Nanobody design against a DUF7344 domain-containing protein

The binder covers a surface made of a loop rich in small side chains and a neighbouring stretch of strands bearing both acidic and basic residues, with helices at the margins. The target is a DUF7344 domain-containing protein from Halorubellus sp. JP-L1, possibly one domain of it, and the binder is a nanobody (VHH). All structures and binding changes here are computed predictions, not measurements.

Target sequence: MAVDLGESERYRLLADSTRRAVLTVLDDTAAPVALQSLARDAAAARYSSGDPPDEVVEQTTVALHHNHLPRLADAGLVEYDRDRKRVVDCSNEIAVL

Starting nanobody: EVQLVESGGGLVQAGGSLRLSCAASGSISSIDVMGWYRQAPGKQRVVVASIFSDGDTYYSNSVKGRFTISRDNAKNTVYLQMNSLKPEDTAVYYCWLRTSGNREYWGQGTQVTVSS

The two are predicted to dock like this:
């Protein structure tokens, strides 16, 4: 089923730098993908060295689990399994944001 | 190098069944997850089903209750039992896996055509 985001909701989804990073990673990664792997890749995307400190990865993991992935799921862009901590499906609309 | 070879596709009437197989060969480390994607004519590739190393499974909503994924770890093979097939299931079905080293591998695809 296609996602039909309004322009205001699209803007709000793209306003956060961590959320933009995770969307970029999901565009390049086949689902399913584990939360921890996604958090590491999203944190790395925000650091020029590509090797973020473990504390930054942990902070990113918490932010993805409690905020960003639920918000992306509410928007219909991902299917997030909270219990197993996996993104199990992604909308093809991620590529066009 | 890992190779994935799908088999079991074909032409079937609506309401029928098919079983797809996908064997992984080559230099294989631990396999984290295996699964199936499909691509219908003129559409993008979408997930169908996944099976994880702990035996946990995922199914897209369009196939829940009709398709069953399973794996044989000794043979590095994943299966997709497709029952109650509908014309909208017509697609090229791709086997896919990710290793514990975060490497992804894809098969060349097998055609499934469901006639009304």
């Amino acid at each position: 089923m296609a996602v039909d985001l309004g322009e205001s909701e699209r803007y709000r989804l793209l306003a956060d730098s961590t959320r933009r990073a995770v969307l970029t990673v999901l565009d390049d990664t086949a689902a399913p993908v584990a939360l921890q792997s996604l958090a590491r890749d999203a944190a790395a995307a925000r650091y020029s060295s590509g090797d973020p400190p473990d504390e930054v990865v942990e902070q990113t993991t918490v932010a993805l689990h409690h905020n960003h992935l639920p918000r992306l799921a509410d928007a219909g862009l991902v299917e997030y399994d909270r219990d197993r901590k996996r993104v199990v499906d992604c909308s093809n609309e991620i590529a066009v944001l | 190098e890992v190779q994935l070879v799908e088999s079991g596709g074909g032409l079937v009437q609506a309401g029928g069944s098919l079983r797809l197989s996908c064997a992984a060969s080559g230099s294989i480390s631990s396999i984290d997850v295996m699964g199936w994607y499909r691509q219908a004519p003129g559409k993008q590739r979408v997930v169908v089903a996944s099976i994880f190393s702990d035996g946990d499974t995922y199914y897209s909503n369009s196939v829940k209750g009709r398709f069953t994924i399973s794996r044989d770890n000794a043979k590095n093979t994943v299966y997709l039992q497709m029952n109650s097939l509908k014309p909208e299931d017509t697609a090229v079905y791709y086997c896919w896996l990710r290793t514990s080293g975060n490497r992804e591998y894809w098969g060349q695809g097998t055609q499934v055509t469901v006639s009304s």

Numbering is sequential along each chain and follows no antibody scheme. In the starting model, all three binder CDRs and some framework residues meet the target loop at Ala30, Ala31 and Pro32. CDR2 also reaches target Glu79, Arg84, Arg86 and Val88. Each step makes one mutation in the template, meaning the best design so far, and is compared with it.

Step 1. Here p.Ser50Asn, in CDR2, is examined. Predicted binding is greatly diminished by it. Binder Ser50 rests against target Pro32, whereas the Asn variant cannot be placed reliably on the target. An amide needs hydrogen-bond partners, and the proline ring probably leaves it without them.

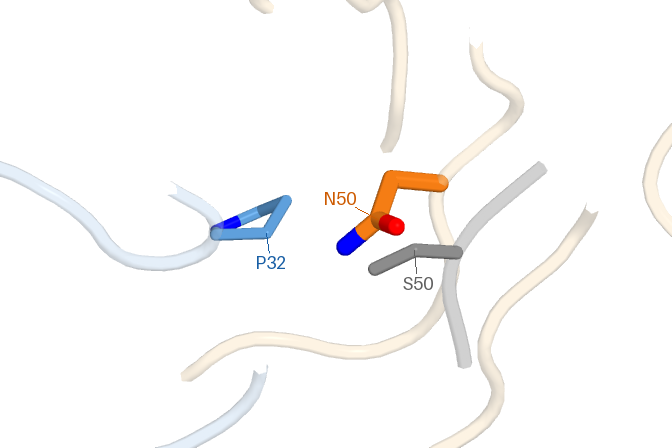
Close-up of p.Ser50Asn beside target Pro32, with the old side chain gray, the new one orange and target residues blue. Dashes in these pictures mark polar contacts in a single prediction; the text counts only contacts that most of the models share.

Step 2. Basically, p.Ser50Pro pushes predicted binding far downward. Where Ser meets target Pro32, the substitution leaves no dependable model of the complex. Proline removes a backbone NH and restricts the chain, which may distort this part of CDR2.

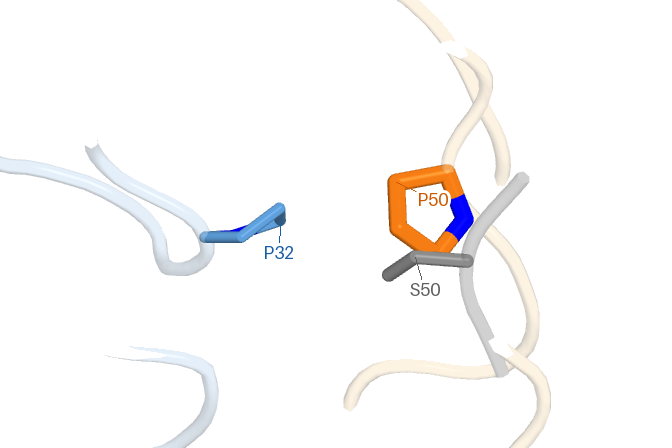
Position 50 with p.Ser50Pro, next to target Pro32.

Step 3. Scored p.Asn102Phe, in CDR3. Predicted verdict: a large loss. Binder Asn102 only grazes the helical target residues Ser37 and Asp41, yet with Phe the binding mode becomes uncertain. Such faint contacts do not explain a loss this large, though a nonpolar ring may be a poor match for that polar patch.

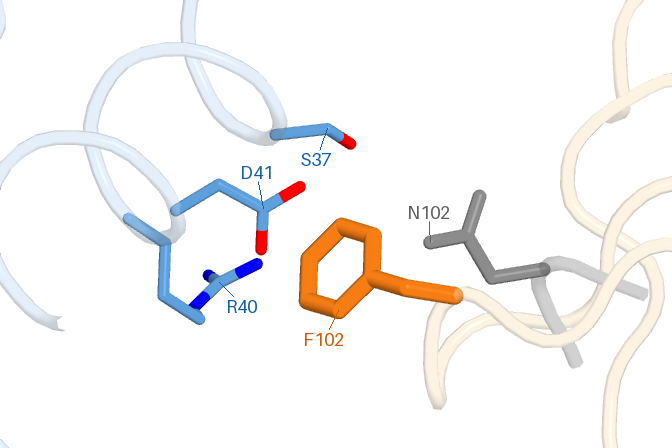
The p.Asn102Phe site with target Ser37, Arg40 and Asp41.

Step 4. The predicted binding outcome for p.Phe52Trp in CDR2, with the template as the point of comparison, is a gain. Phe lies against target Pro32 and Arg86. Trp keeps both and extends to target Val33 and Ala34, so the broader ring probably helps by covering more of the nonpolar loop. Binder Asp56 now also sits near the like-charged target Asp81. Trp52 enters the template.

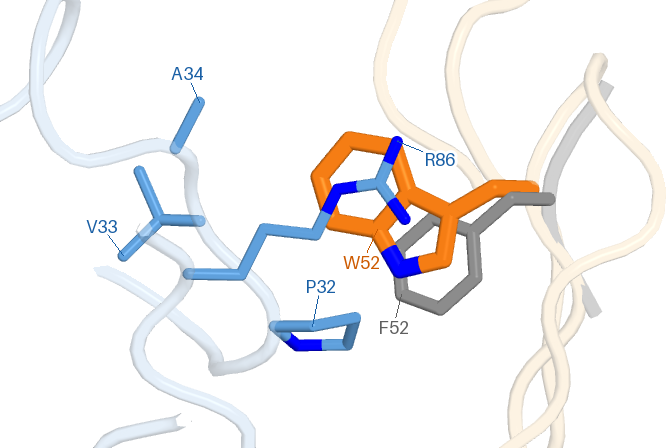
The p.Phe52Trp site among target Pro32, Val33, Ala34 and Arg86.

Step 5. Computed for p.Ser50Phe: essentially unaltered binding to the target. Phe keeps the contact Ser makes with target Pro32 and adds Ala31. However, binder Trp52 loses target Val33 and Ala34, and binder Asp54 loses its salt bridge to target Arg86. A ring can evidently be accommodated here, but what it adds seems to be cancelled nearby. Ser50 stays.

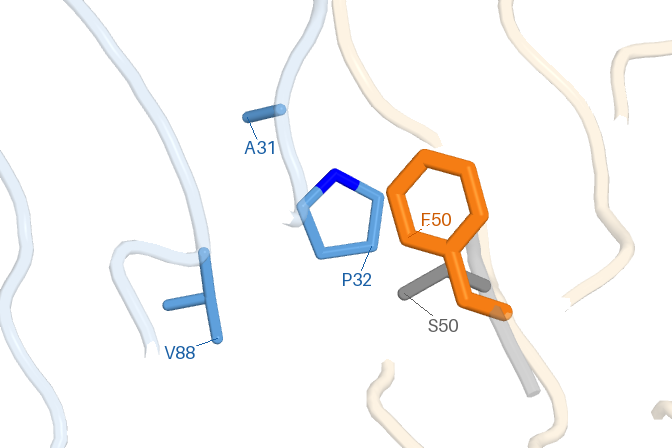
Close-up of p.Ser50Phe with target Ala31, Pro32 and Val88.

Step 6. Next to the template, which now carries Trp52, the p.Asn102Phe variant is predicted to bind far worse. In this background binder Asn102 hydrogen-bonds to target Asp41. The Phe side chain cannot make that bond, which may contribute to the variant finding no convincing position on the target.

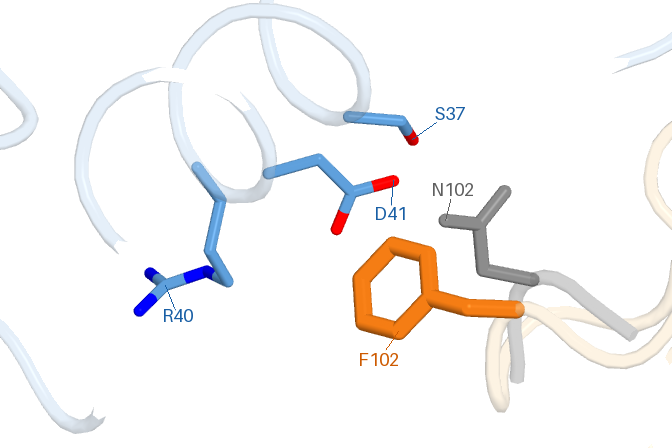
Target Ser37, Arg40 and Asp41 around p.Asn102Phe.

Step 7. Here p.Arg98Gly, in CDR3, is examined. Modelled binding is sharply diminished by it. Binder Arg98 hydrogen-bonds to the backbone of target Ala30 and Pro32 and lies against target Val33. Gly removes the whole side chain and may loosen CDR3 as well, and no reliable complex emerges.

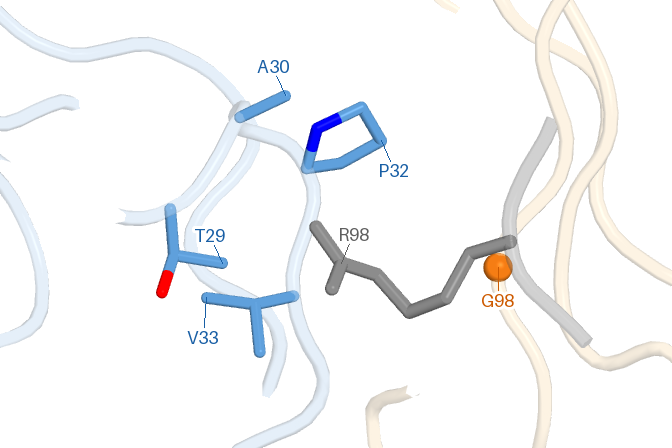
The p.Arg98Gly site with target Thr29, Ala30, Pro32 and Val33.

Step 8. Basically, p.Asp56Ile in CDR2 pushes predicted binding upward. Asp forms salt bridges with target Arg84 and Arg86 but also lies close to target Asp81. Ile gives up both bridges, removes the like-charge pairing and stays in contact with Arg84. Meanwhile, binder Tyr58 leaves target Glu79 and hydrogen-bonds to Asp81 and Arg86. Relief of repulsion and the new Tyr58 bonds plausibly outweigh the lost bridges. Ile56 joins Trp52 in the template.

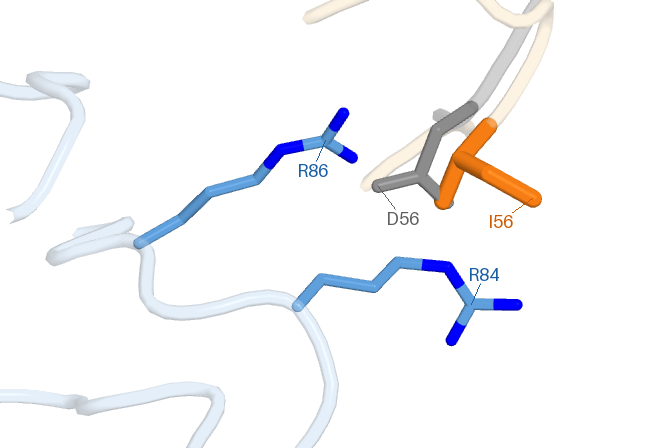
Close-up of p.Asp56Ile with target Arg84 and Arg86.

Step 9. Scored p.Ser50Arg. Predicted verdict: a heavy loss. The compact contact between Ser and target Pro32 gives way to a complex too uncertain to interpret. Since Phe is tolerated here, size alone is an unlikely cause, and burying a charge against a nonpolar loop is more plausible.

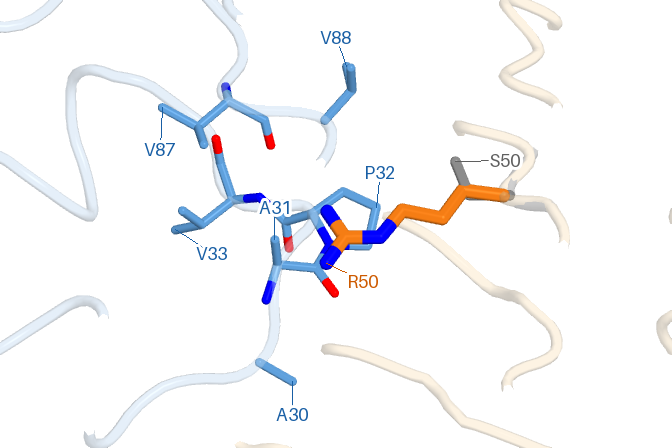
The p.Ser50Arg variant laid onto the template's pose, with target Ala30 to Val33, Val87 and Val88.

Step 10. The predicted binding outcome for p.Asn102Phe, with the Trp52 and Ile56 template as the point of comparison, is a loss. This time the complex is well enough defined to inspect. Phe leans on target Ser37 and gives up the hydrogen bond from Asn to target Asp41. Binder Trp96 also loses target Ala30 and Ala31, and binder Glu104 loses its bond to the Ala30 backbone, suggesting that the ring disturbs the seating of CDR3 more widely.

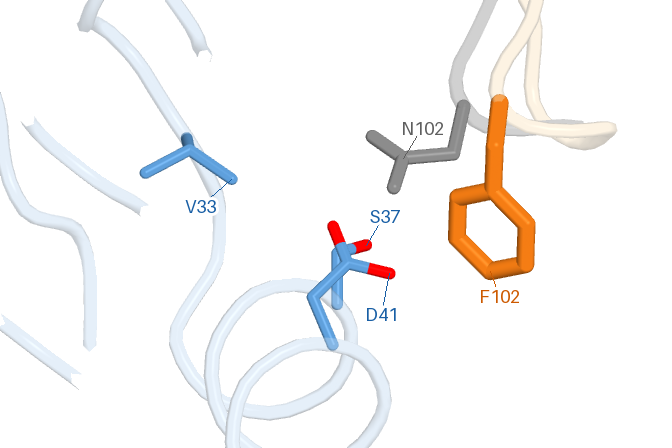
The p.Asn102Phe site near target Val33, Ser37 and Asp41.

Step 11. Computed for p.Asn102Lys: much weaker binding to the target. Lys could in principle replace the hydrogen bond to target Asp41 with a salt bridge, but the variant has no trustworthy placement. Its length, or the positive charge of nearby target Arg40, may be the obstacle.

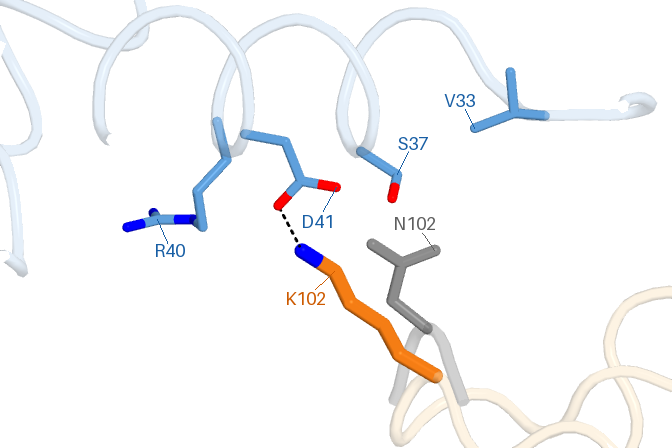
Close-up of p.Asn102Lys with target Val33, Ser37, Arg40 and Asp41.

Step 12. Next to the template, the p.Asn102Asp variant is predicted to bind about equally well. Asp trades the hydrogen bond to target Asp41 for one to target Ser37, while bringing its negative charge close to Asp41. Set beside Phe and Lys, this suggests that a short polar side chain matters more than any particular partner. Asn102 stays.

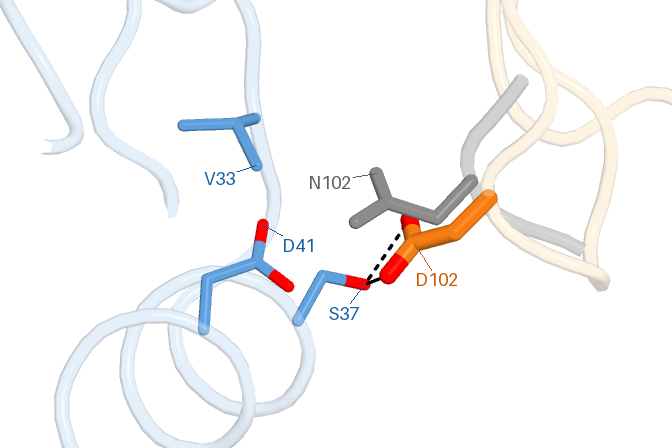
Target Val33, Ser37 and Asp41 around p.Asn102Asp.

Step 13. Here p.Ser50Asn is examined on the current template. Predicted binding is again greatly diminished by it. The contact of Ser with target Pro32 is replaced by an unresolved binding mode, as in step 1, so Trp52 and Ile56 do not appear to make the amide any more acceptable.

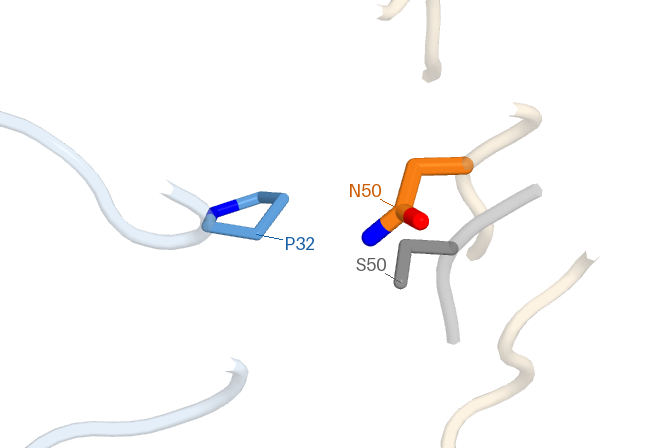
Position 50 with p.Ser50Asn, beside target Pro32.

Step 14. Basically, p.Ile56Thr pushes predicted binding almost nowhere. Like Ile, Thr sits against target Arg84, and it adds a hydrogen bond to that residue. Both side chains are branched and uncharged, which supports the idea that the benefit in step 8 comes from removing the negative charge more than from adding hydrophobicity. Ile56 stays.

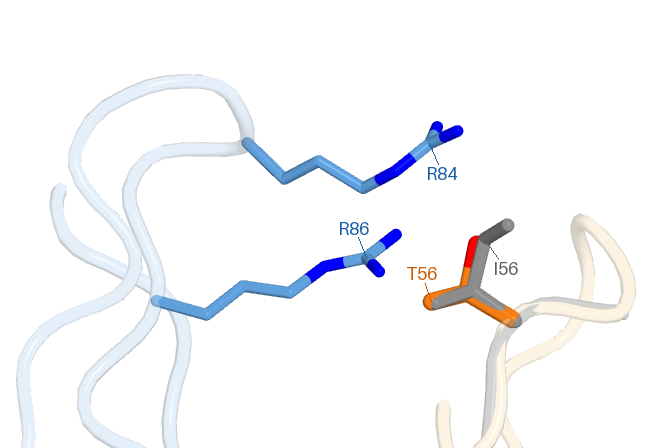
The p.Ile56Thr site with target Arg84 and Arg86.

Step 15. Scored p.Arg98Leu. Predicted verdict: a large loss. Leu offers nonpolar bulk that might suit target Val33, but its side chain cannot reproduce the hydrogen bonds from Arg to the backbone of target Ala30 and Pro32. The model cannot settle on a complex, so restoring bulk appears insufficient.

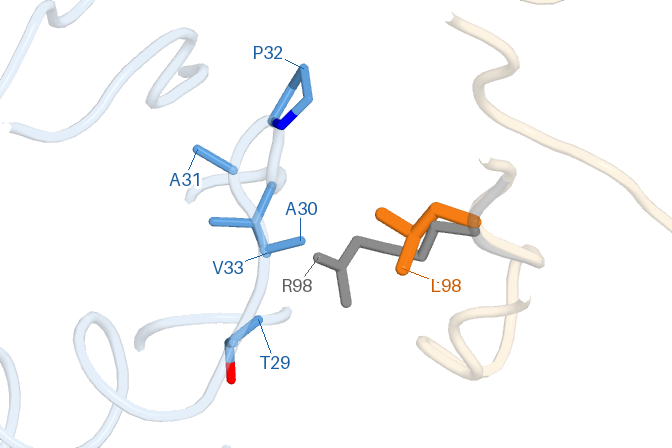
The p.Arg98Leu variant laid onto the template's pose, with target Thr29 to Val33.

Step 16. The predicted binding outcome for p.Arg98Phe, with the template as the point of comparison, is a severe loss. Again, no credible arrangement replaces the hold of Arg on the target loop. Gly, Leu and Phe differ widely in size but all lack a charged, hydrogen-bonding tip, which points to the guanidinium group as the important feature.

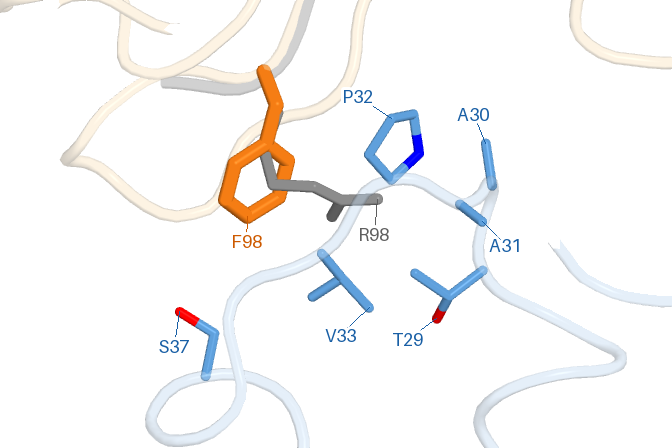
The p.Arg98Phe variant laid onto the template's pose, with target Thr29 to Val33 and Ser37.

Step 17. Computed for p.Trp96Ile, in CDR3: tighter binding to the target. Trp presses on target Ala30, Ala31 and Pro32, while Ile only brushes the two alanines. Binder Tyr37, in the framework, gains packing against target Ala31. The smaller residue may let the loop settle against the framework, though the contacts do not fully explain the gain. Ile96 enters the template.

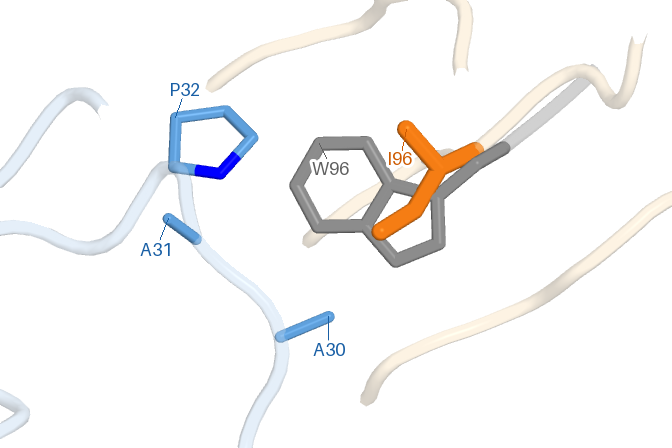
Close-up of p.Trp96Ile with target Ala30, Ala31 and Pro32.

Step 18. Next to the template, the p.Ser100Asn variant, altered in CDR3, is predicted to bind about equally well. Ser scarcely reaches target Ser37, and Asn makes no lasting contact with the target. The position seems too peripheral for this polar exchange to matter. Ser100 stays.

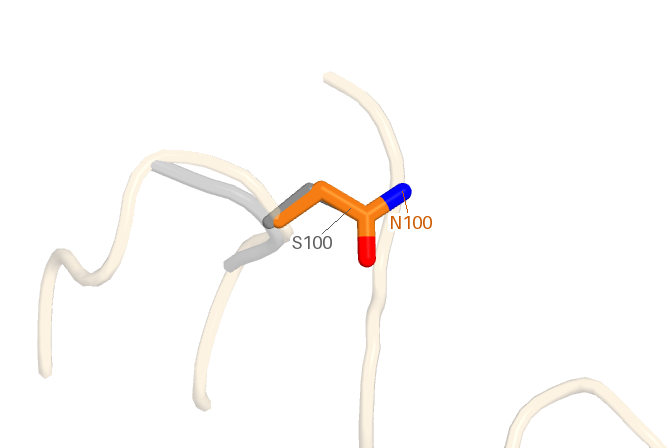
The p.Ser100Asn site, with no target residue close enough to be drawn.

Step 19. Here p.Glu104Leu, in CDR3, is examined. Predicted binding is essentially unaffected by it. Glu lies against target Ala30 and hydrogen-bonds to its backbone, whereas Leu just skims target Thr29. Binder Tyr37 and Trp106 also lose their packing on Ala30, but binder Ile96 gains target Pro32 and binder Arg98 gains a bond to the target Thr29 backbone. These changes appear to balance, and Glu104 stays.

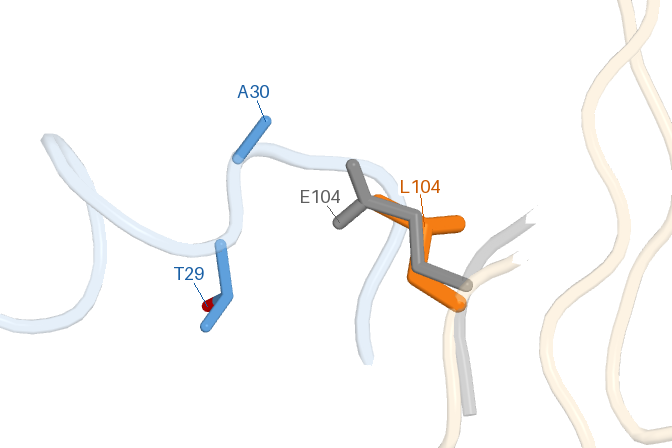
The p.Glu104Leu site with target Thr29 and Ala30.

The best design overall is the template from step 17, carrying p.Phe52Trp, p.Asp56Ile and p.Trp96Ile. It is predicted to bind far better than the starting nanobody, with a confidently modelled interface.

Final nanobody: EVQLVESGGGLVQAGGSLRLSCAASGSISSIDVMGWYRQAPGKQRVVVASIWSDGITYYSNSVKGRFTISRDNAKNTVYLQMNSLKPEDTAVYYCILRTSGNREYWGQGTQVTVSS

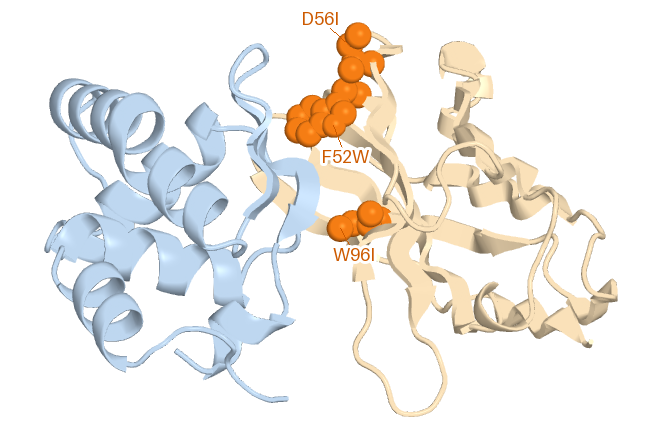
The whole final complex, with the target pale blue, the binder pale orange and side chains that differ from the start shown as orange spheres.

The predictions favor a binder that grips the target loop from Ala30 to Ala34 with both backbone hydrogen bonds and nonpolar packing. Binder Arg98 supplies bonds to that backbone, and every replacement tried is strongly disfavored. Binder Trp52 provides a broad ring spanning the loop and target Arg86. Binder Val33, Tyr37, Glu104 and Trp106 complete the enclosure, although Glu104 can give way to Leu. More bulk is not always preferred, since Ile does better than Trp at binder position 96. At position 50, Ser suffices and Phe brings no net benefit, while Asn, Pro and Arg are best avoided.

Across the mixed charges of target Asp81, Arg84 and Arg86, the predictions favor an uncharged Ile or Thr at binder position 56 over Asp, despite the salt bridges Asp can form. Binder Asp54 pairs with target Arg86 and binder Tyr58 bonds to target Asp81 and Arg86, while binder Gln44 and Val47 meet target Asn92 and Asp89, though none of these four is tested by mutation. Beside target Ser37 and Asp41, the models prefer a short polar residue at binder position 102, either Asn or Asp, and disfavor the larger Phe and Lys.